Interviewer: The target is a DUF1311 domain-containing protein from Pseudomonadota: MNARDSTCRNIVVTAELVQCLNQALKASDTKLNQTYAQVKSLLSPEDRRALTHAQQLWIQYRDANCKAEYNLYGGGSGGPPTHLACLEAETRARDASLKRSFGWLQEKAGS

The starting design is a 64-residue minibinder: DDDDADWMLYQLESFERLYQMRLDGLKRRLRRVSSGSDEGRDIRAQIKNFESFIAEVREEIRQQ

Backbone model:
């Protein structure tokens, strides 16, 4: 469920929805950056560079995917909130993916 | 470290481009709507939002 259907679901004025969705995107981005930093701290320098490359590719995927989705929905006056909602949802999905793929590293670090 | 800084800058520059693209589209649409309409007022409010988002991200870029 994206922020448009949860945190921001009762907002009917589009400019207010844009503000709410941008705030949700920033929150998801902060969480993703925290997860990414935690995972990198447990990796060798070589493995960190590989993960950094994967994150750069993920940004390209996110941007392309959300543009493709935005274009299908017409791109009219409601386009910006649709685009922000897509970016937010993809960011939350990437956070979950990093935790799924690398969360075991934190368990092995102990304490 | 250098890879962390590079990734953060890459991400911030991506947000700047995305915000600018939305701002440009809103300005184009504004020319097609009545200036006194509800849609026109909403578009101008969205323009102010994206101008603020761009200013914030540009400041973060300068701090890198």
């Amino acid at each position: 469920m994206n922020a448009r259907d949860s945190t921001c679901r009762n907002i009917v004025v589009t400019a207010e929805l844009v503000q709410c969705l941008n705030q949700a995107l920033k929150a998801s981005d902060t969480k993703l950056n925290q997860t990414y930093a935690q995972v990198k701290s447990l990796l060798s320098p070589e493995d960190r560079r590989a993960l950094t490359h994967a994150q750069q590719l993920w940004i390209q995927y996110r941007d392309a995917n959300c543009k493709a989705e935005y274009n299908l929905y017409g791109g009219g006056s409601g386009g910006p909130p649709t685009h922000l909602a897509c970016l937010e949802a993809e960011t939350r999905a990437r956070d979950a993916s990093l935790k799924r793929s690398f969360g075991w590293l934190q368990e092995k670090a102990g304490s | 470290d250098d890879d962390d800084a590079d990734w953060m800058l890459y991400q911030l520059e991506s947000f700047e481009r995305l915000y600018q693209m939305r701002l440009d589209g809103l300005k184009r649409r504004l020319r097609r709507v009545s200036s006194g309409s509800d849609e026109g007022r909403d578009i101008r409010a969205q323009i102010k939002n994206f101008e603020s988002f761009i200013a914030e991200v540009r400041e973060e870029i300068r701090q890198q």

Where do they meet?

Designer: On a mostly helical surface. Binder helix 1 runs past target I59, D29 and H83, while helix 2 covers target A15, V18 and Q19. All structures and outcomes here are computed predictions, with no measurements behind them.

Interviewer: Binder Y10 touches target I59 and Q60, and binder N49 meets target A15, V18 and Q19. Do Y10->F and N49->H make it stick better?

Designer: Yes, predicted binding improves, and this mutant becomes the parent sequence. F10 rests against target Q56 and I59, while H49 keeps a hydrogen bond to the target A15 backbone. Better packing by either ring could be responsible.

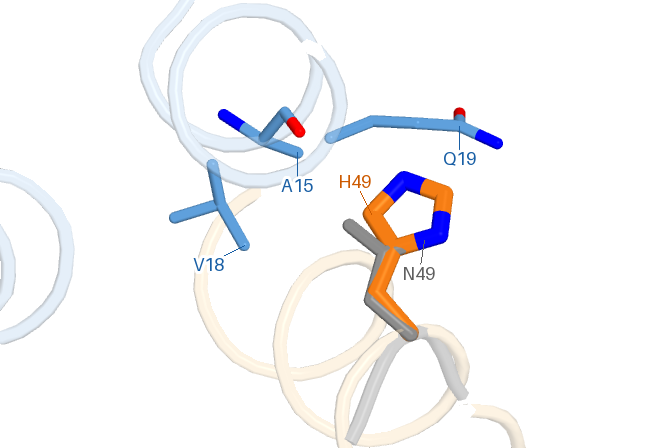
N49->H, with the old side chain gray, the new one orange, and target A15, V18 and Q19 blue. Throughout, dashed lines are the polar contacts of just the one model drawn; the text counts only contacts that most of the models share.

Interviewer: Binder Q46 lies against target A15 and V18 and bonds to the S77 backbone. Does Q46->L weaken or strengthen the grip?

Designer: It greatly weakens the modelled grip. Leucine reaches target T14, A15 and V18, but its side chain cannot hydrogen-bond, and binder D42 loses its bond to target A15 too. Those polar links may matter.

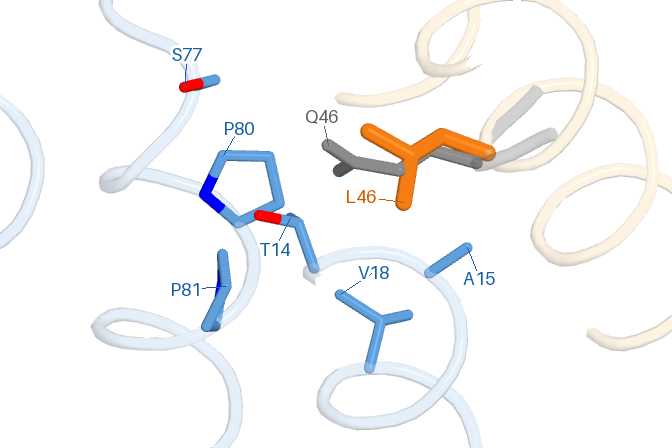
Q46->L beside target T14, A15, V18 and S77.

Interviewer: Binder F53 covers target V18, Q19 and N22. Which way does binding move with F53->L?

Designer: Sharply downward in the prediction. No reliable bound arrangement emerges, so I can only infer that leucine cannot replace the broad ring.

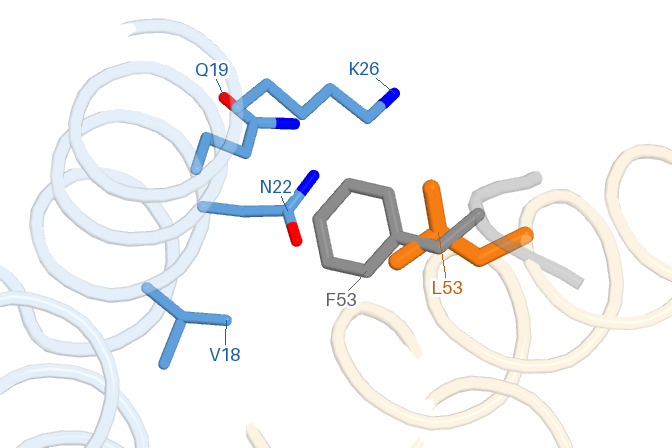
F53->L beside target V18, Q19 and N22.

Interviewer: Binder W7 touches target N33, Y36, Q55 and I59, and binder F50 touches target V18 and P80. Do W7->Y, F50->V and F53->R improve binding?

Designer: No, predicted binding is far worse. Y7 keeps its neighbours, but V50 has no lasting contact, and R53 puts a positive charge beside target K26. Lost packing and repulsion are both plausible causes.

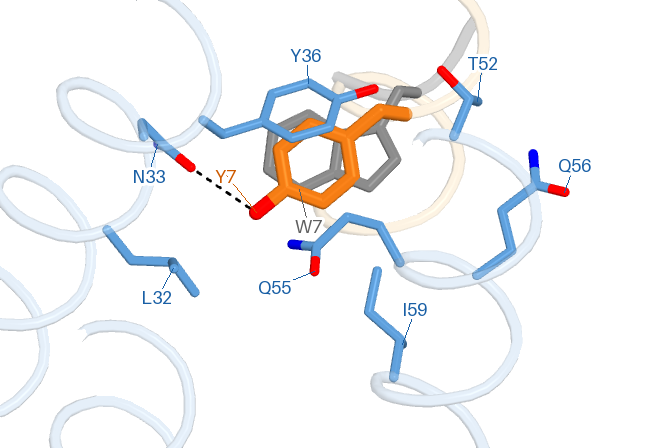
W7->Y among target N33, Y36, Q55 and I59.

Interviewer: Binder Q11 meets target D29 and I59, binder F15 meets target L25, D29 and R62, and binder E51 has no stable partner. Do Q11->R, F15->Y and E51->K loosen or tighten the hold?

Designer: They tighten the predicted hold, and all three enter the parent sequence. R11 forms a salt bridge with target D29. Y15 keeps the ring's packing and adds hydrogen bonds to target D29 and R62, while K51 stays unengaged. The polar network probably helps, though no change is isolated.

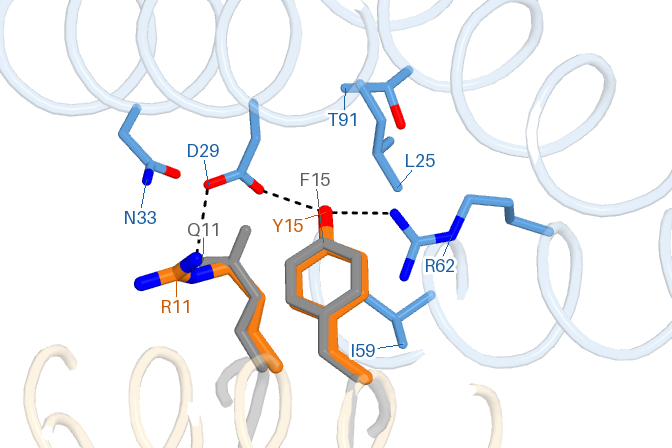
F15->Y and Q11->R around target L25, D29 and R62.

Interviewer: Where does binding go with Y15->A, in that network, plus Q46->E, beside target A15 and V18?

Designer: Downward, as modelled. The alanine loses the tyrosine's contacts, and the glutamate touches target T14 and A15 but leaves V18. Either loss could contribute.

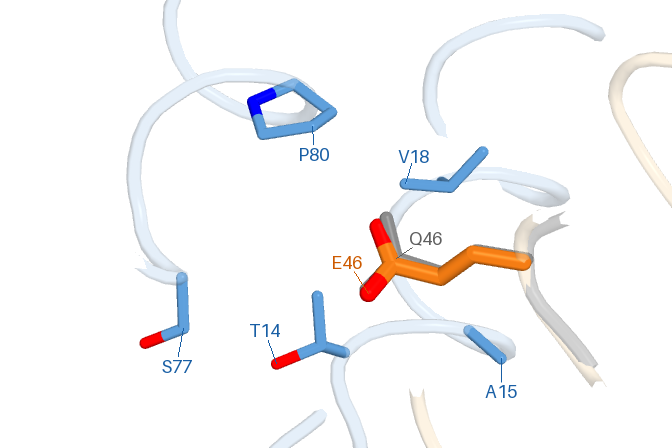
Q46->E beside target T14, A15 and V18.

Interviewer: Binder F10 now touches target Q56, I59 and Q60, and binder R22 touches target Y70, P80 and H83. Do F10->H, R22->Q and F53->I help it stick?

Designer: No, computed binding is worse. H10 retains only target I59, Q22 leaves target Y70, and I53 retains only target N22. Thinner packing is the likely cost.

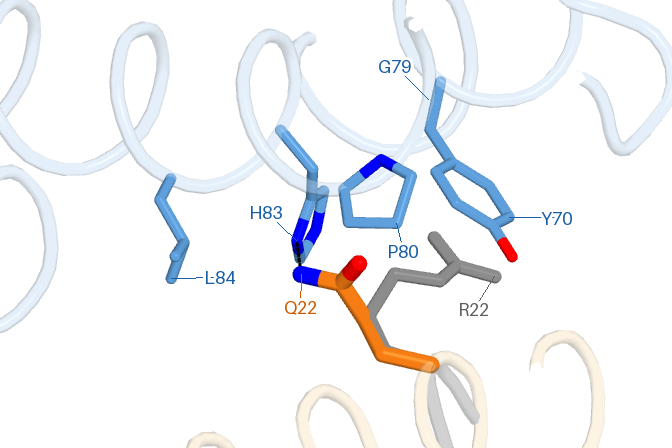
R22->Q beside target Y70, P80 and H83.

Interviewer: Do R22->H, at that same patch, and Q46->W, over target A15 and V18, weaken or strengthen the grip?

Designer: Neither, the predicted grip is essentially unchanged, so the parent sequence stays. H22 preserves arginine's contacts, including the bond to target H83. W46 bonds to the backbone of target T14 and A15, which may explain why it is tolerated where leucine is not.

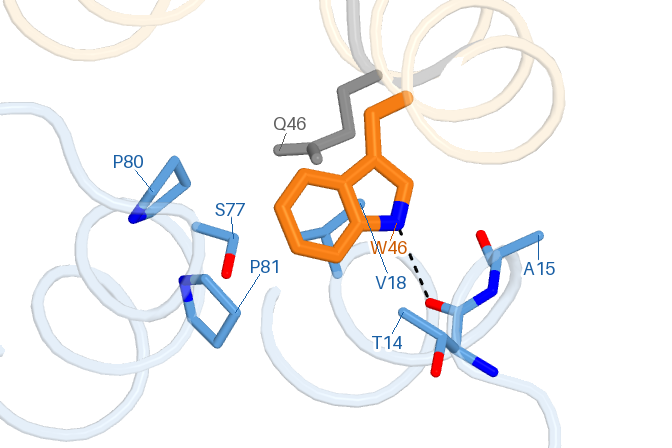
Q46->W among target T14, A15, V18 and P80.

Interviewer: Binder W7 sits among target N33, Y36, T52, Q55 and I59. Which direction does binding take with W7->F?

Designer: Upward in the prediction, and F7 joins the parent sequence. It trades target N33 for Q56 and keeps the rest. A smaller, wholly nonpolar ring seems to fit this spot better.

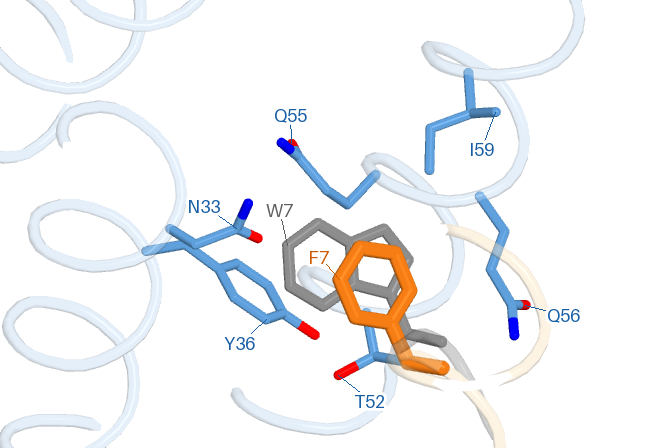
W7->F among target Y36, T52, Q55, Q56 and I59.

Interviewer: Binder L18 leans on target L87. Does L18->Q improve binding?

Designer: No, predicted binding stays roughly level, so leucine remains. Glutamine keeps target L87 and hydrogen-bonds to D63 and H83, perhaps only repaying the cost of taking its amide out of water.

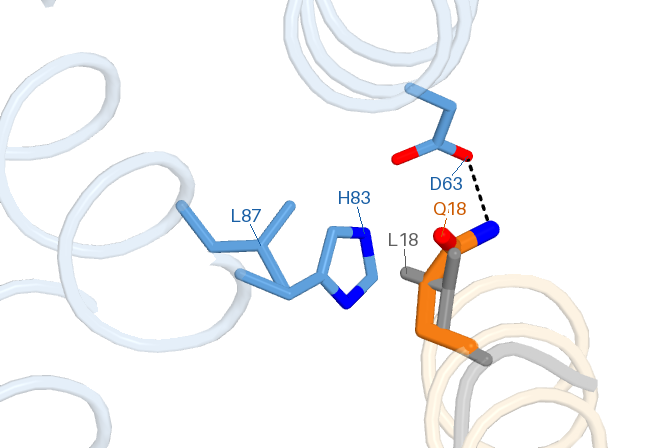
L18->Q beside target D63, H83 and L87.

Interviewer: Binder H49 hydrogen-bonds to target A15 and Q19. Is the grip weaker or stronger with H49->F?

Designer: Neither, as modelled, and histidine stays. Phenylalanine covers both residues without those bonds, suggesting that ring packing is enough here.

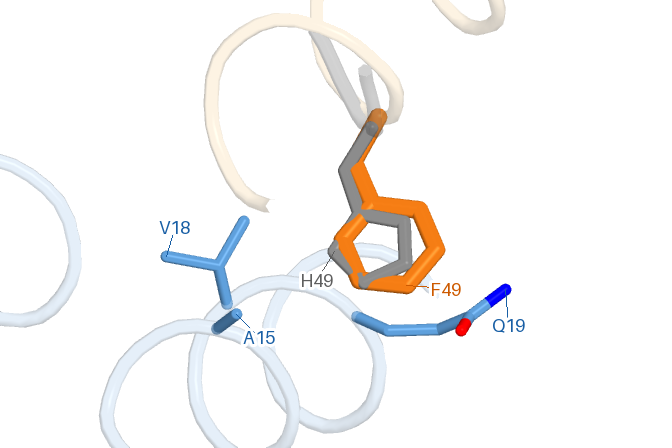
H49->F beside target A15, V18 and Q19.

Interviewer: Binder D3 grazes target R49, while binder R11 pairs with target D29 and touches N33 and I59. Where do D3->Y and R11->A send binding?

Designer: Downward, by prediction. Y3 gains packing against target R49 and T52, but A11 merely brushes target I59. Losing the salt bridge probably outweighs the gain.

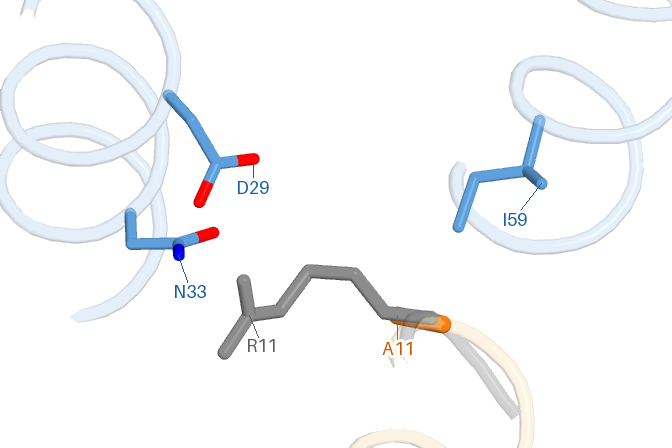
R11->A beside target D29, N33 and I59.

Interviewer: Binder Q46 and F53 both touch target V18. Do Q46->Y and F53->V make it stick better?

Designer: No, expected binding is much worse. Y46 packs widely and bonds to the target S77 backbone, but V53 hardly reaches target N22. Given F53->L, I suspect the missing ring at binder position 53.

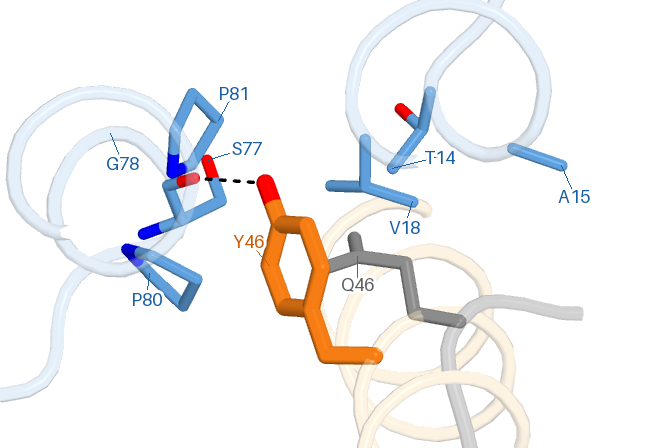
Q46->Y among target T14, V18, S77 and P80.

Interviewer: Binder Y19 hydrogen-bonds to target N22. Does Y19->E, with R11->M at the salt bridge and F53->L, loosen or tighten the hold?

Designer: It loosens the predicted hold greatly. M11 cannot pair with target D29, E19 has no lasting partner, and L53 keeps only target N22. F53->L is damaging alone, so the others' share is unclear.

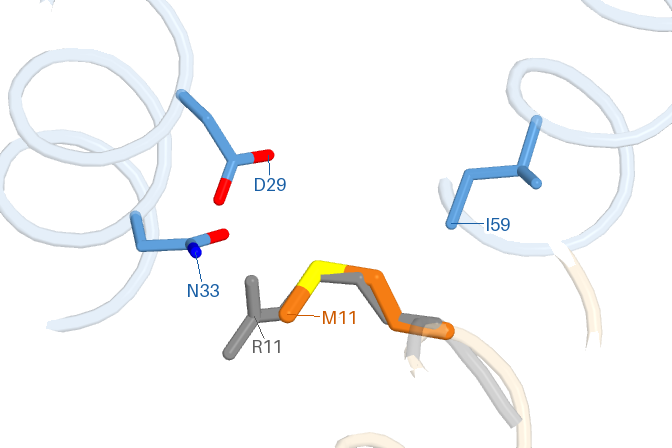
R11->M beside target D29, N33 and I59.

Interviewer: Binder R29 skims the target's G75 to S77 loop, and binder A45 grazes target A15. How does binding move with R29->Q and A45->L, plus L18->Q by target L87?

Designer: It stays flat in the prediction, and none is kept. Q29 bonds to the target G75 backbone, L45 rests on target A15, and Q18 again bonds to target D63 and H83. The contacts don't explain the lack of gain.

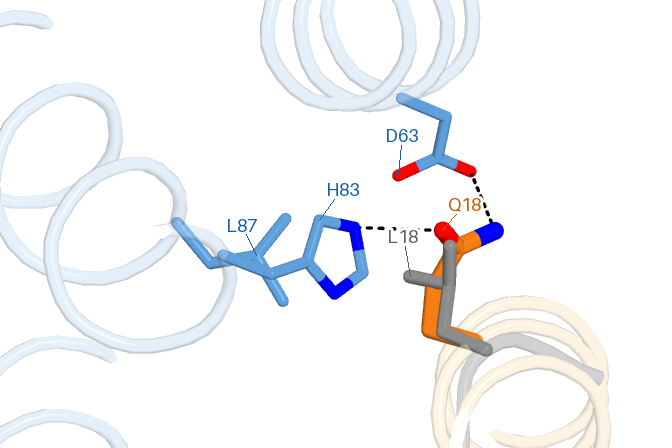
L18->Q with target D63, H83 and L87.

Interviewer: Binder S14 hydrogen-bonds to target D63, and binder R22 to target H83. Do S14->N, R22->K and A45->M improve binding?

Designer: No, computed binding is about the same, and the parent sequence stands. N14 trades target D63 for I59, K22 keeps the bond to target H83, and M45 meets target A15. A new salt bridge from binder R17 to target D63 may compensate for the serine.

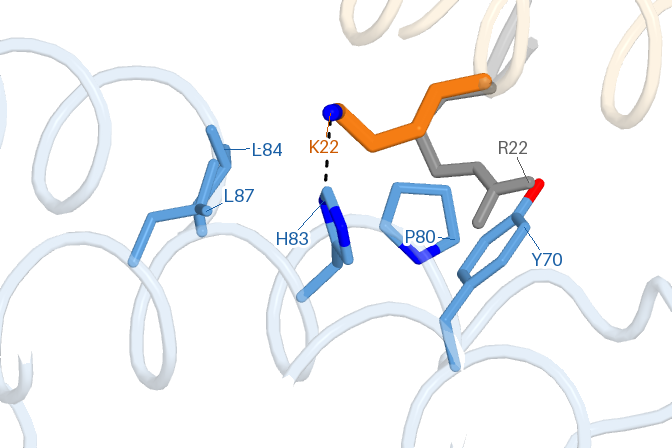
R22->K among target Y70, P80, H83 and L84.

Interviewer: Binder R11 and S14 hold target D29 and D63, respectively. Do R11->H and S14->F weaken or strengthen the grip?

Designer: They weaken the modelled grip severely. H11 hydrogen-bonds to target D29 without a salt bridge, and F14 lies against target D63 and L87. Both acids probably end up with poorer partners.

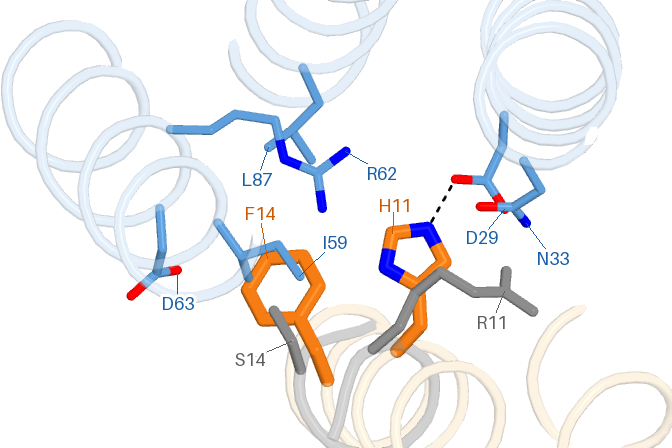
R11->H and S14->F near target D29, D63 and L87.

Interviewer: Which way does binding move with R29->I, where the arginine skims the target loop?

Designer: Nowhere, by prediction, so arginine stays. Isoleucine settles against target G76, apparently too peripheral a contact to matter.

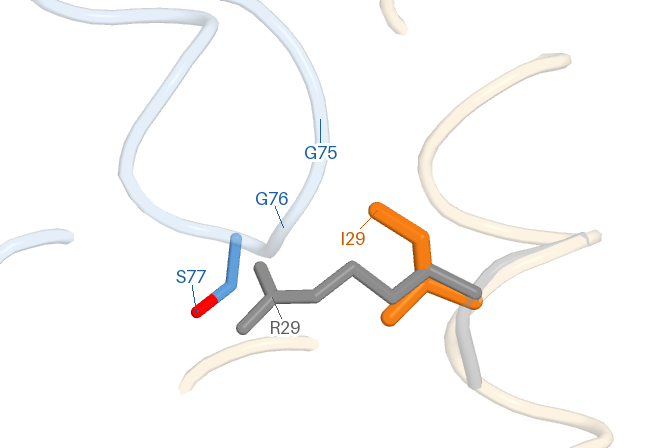
R29->I beside target G75, G76 and S77.

Interviewer: Which design comes out best?

Designer: The one carrying W7->F, Y10->F, Q11->R, F15->Y, N49->H and E51->K: DDDDADFMLFRLESYERLYQMRLDGLKRRLRRVSSGSDEGRDIRAQIKHFKSFIAEVREEIRQQ

It is predicted to bind far better than the start, with a confidently modelled interface.

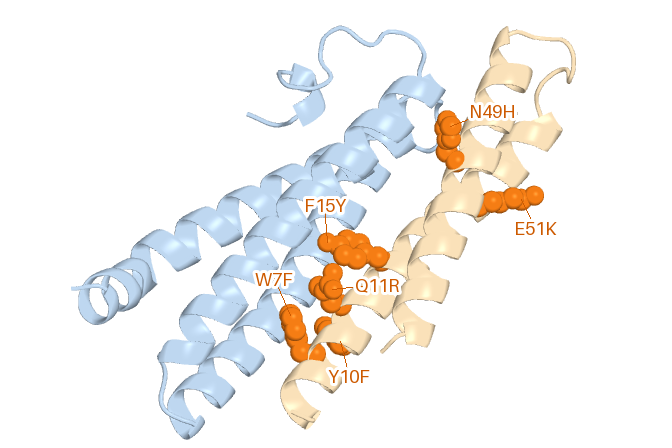
The final complex, with the target pale blue, the binder pale orange and the changed side chains as orange spheres.

Interviewer: What does this target want from a binder?

Designer: On helix 1, the predictions favor phenylalanines at 7 and 10 around target I59, and arginine at 11 with tyrosine at 15 to engage target D29. Position 14 appears to suit a small polar side chain. On helix 2, they favor phenylalanine at 53 across target V18, Q19 and N22, with F50 alongside, a ring at 49, and a hydrogen-bond donor such as glutamine at 46.

They argue against leucine at binder position 46 and against replacing F53. Mutants that give up R11 or Y15 also fare worse, though always with other changes present. Extra contacts at binder positions 18, 29 and 45 bring no predicted gain.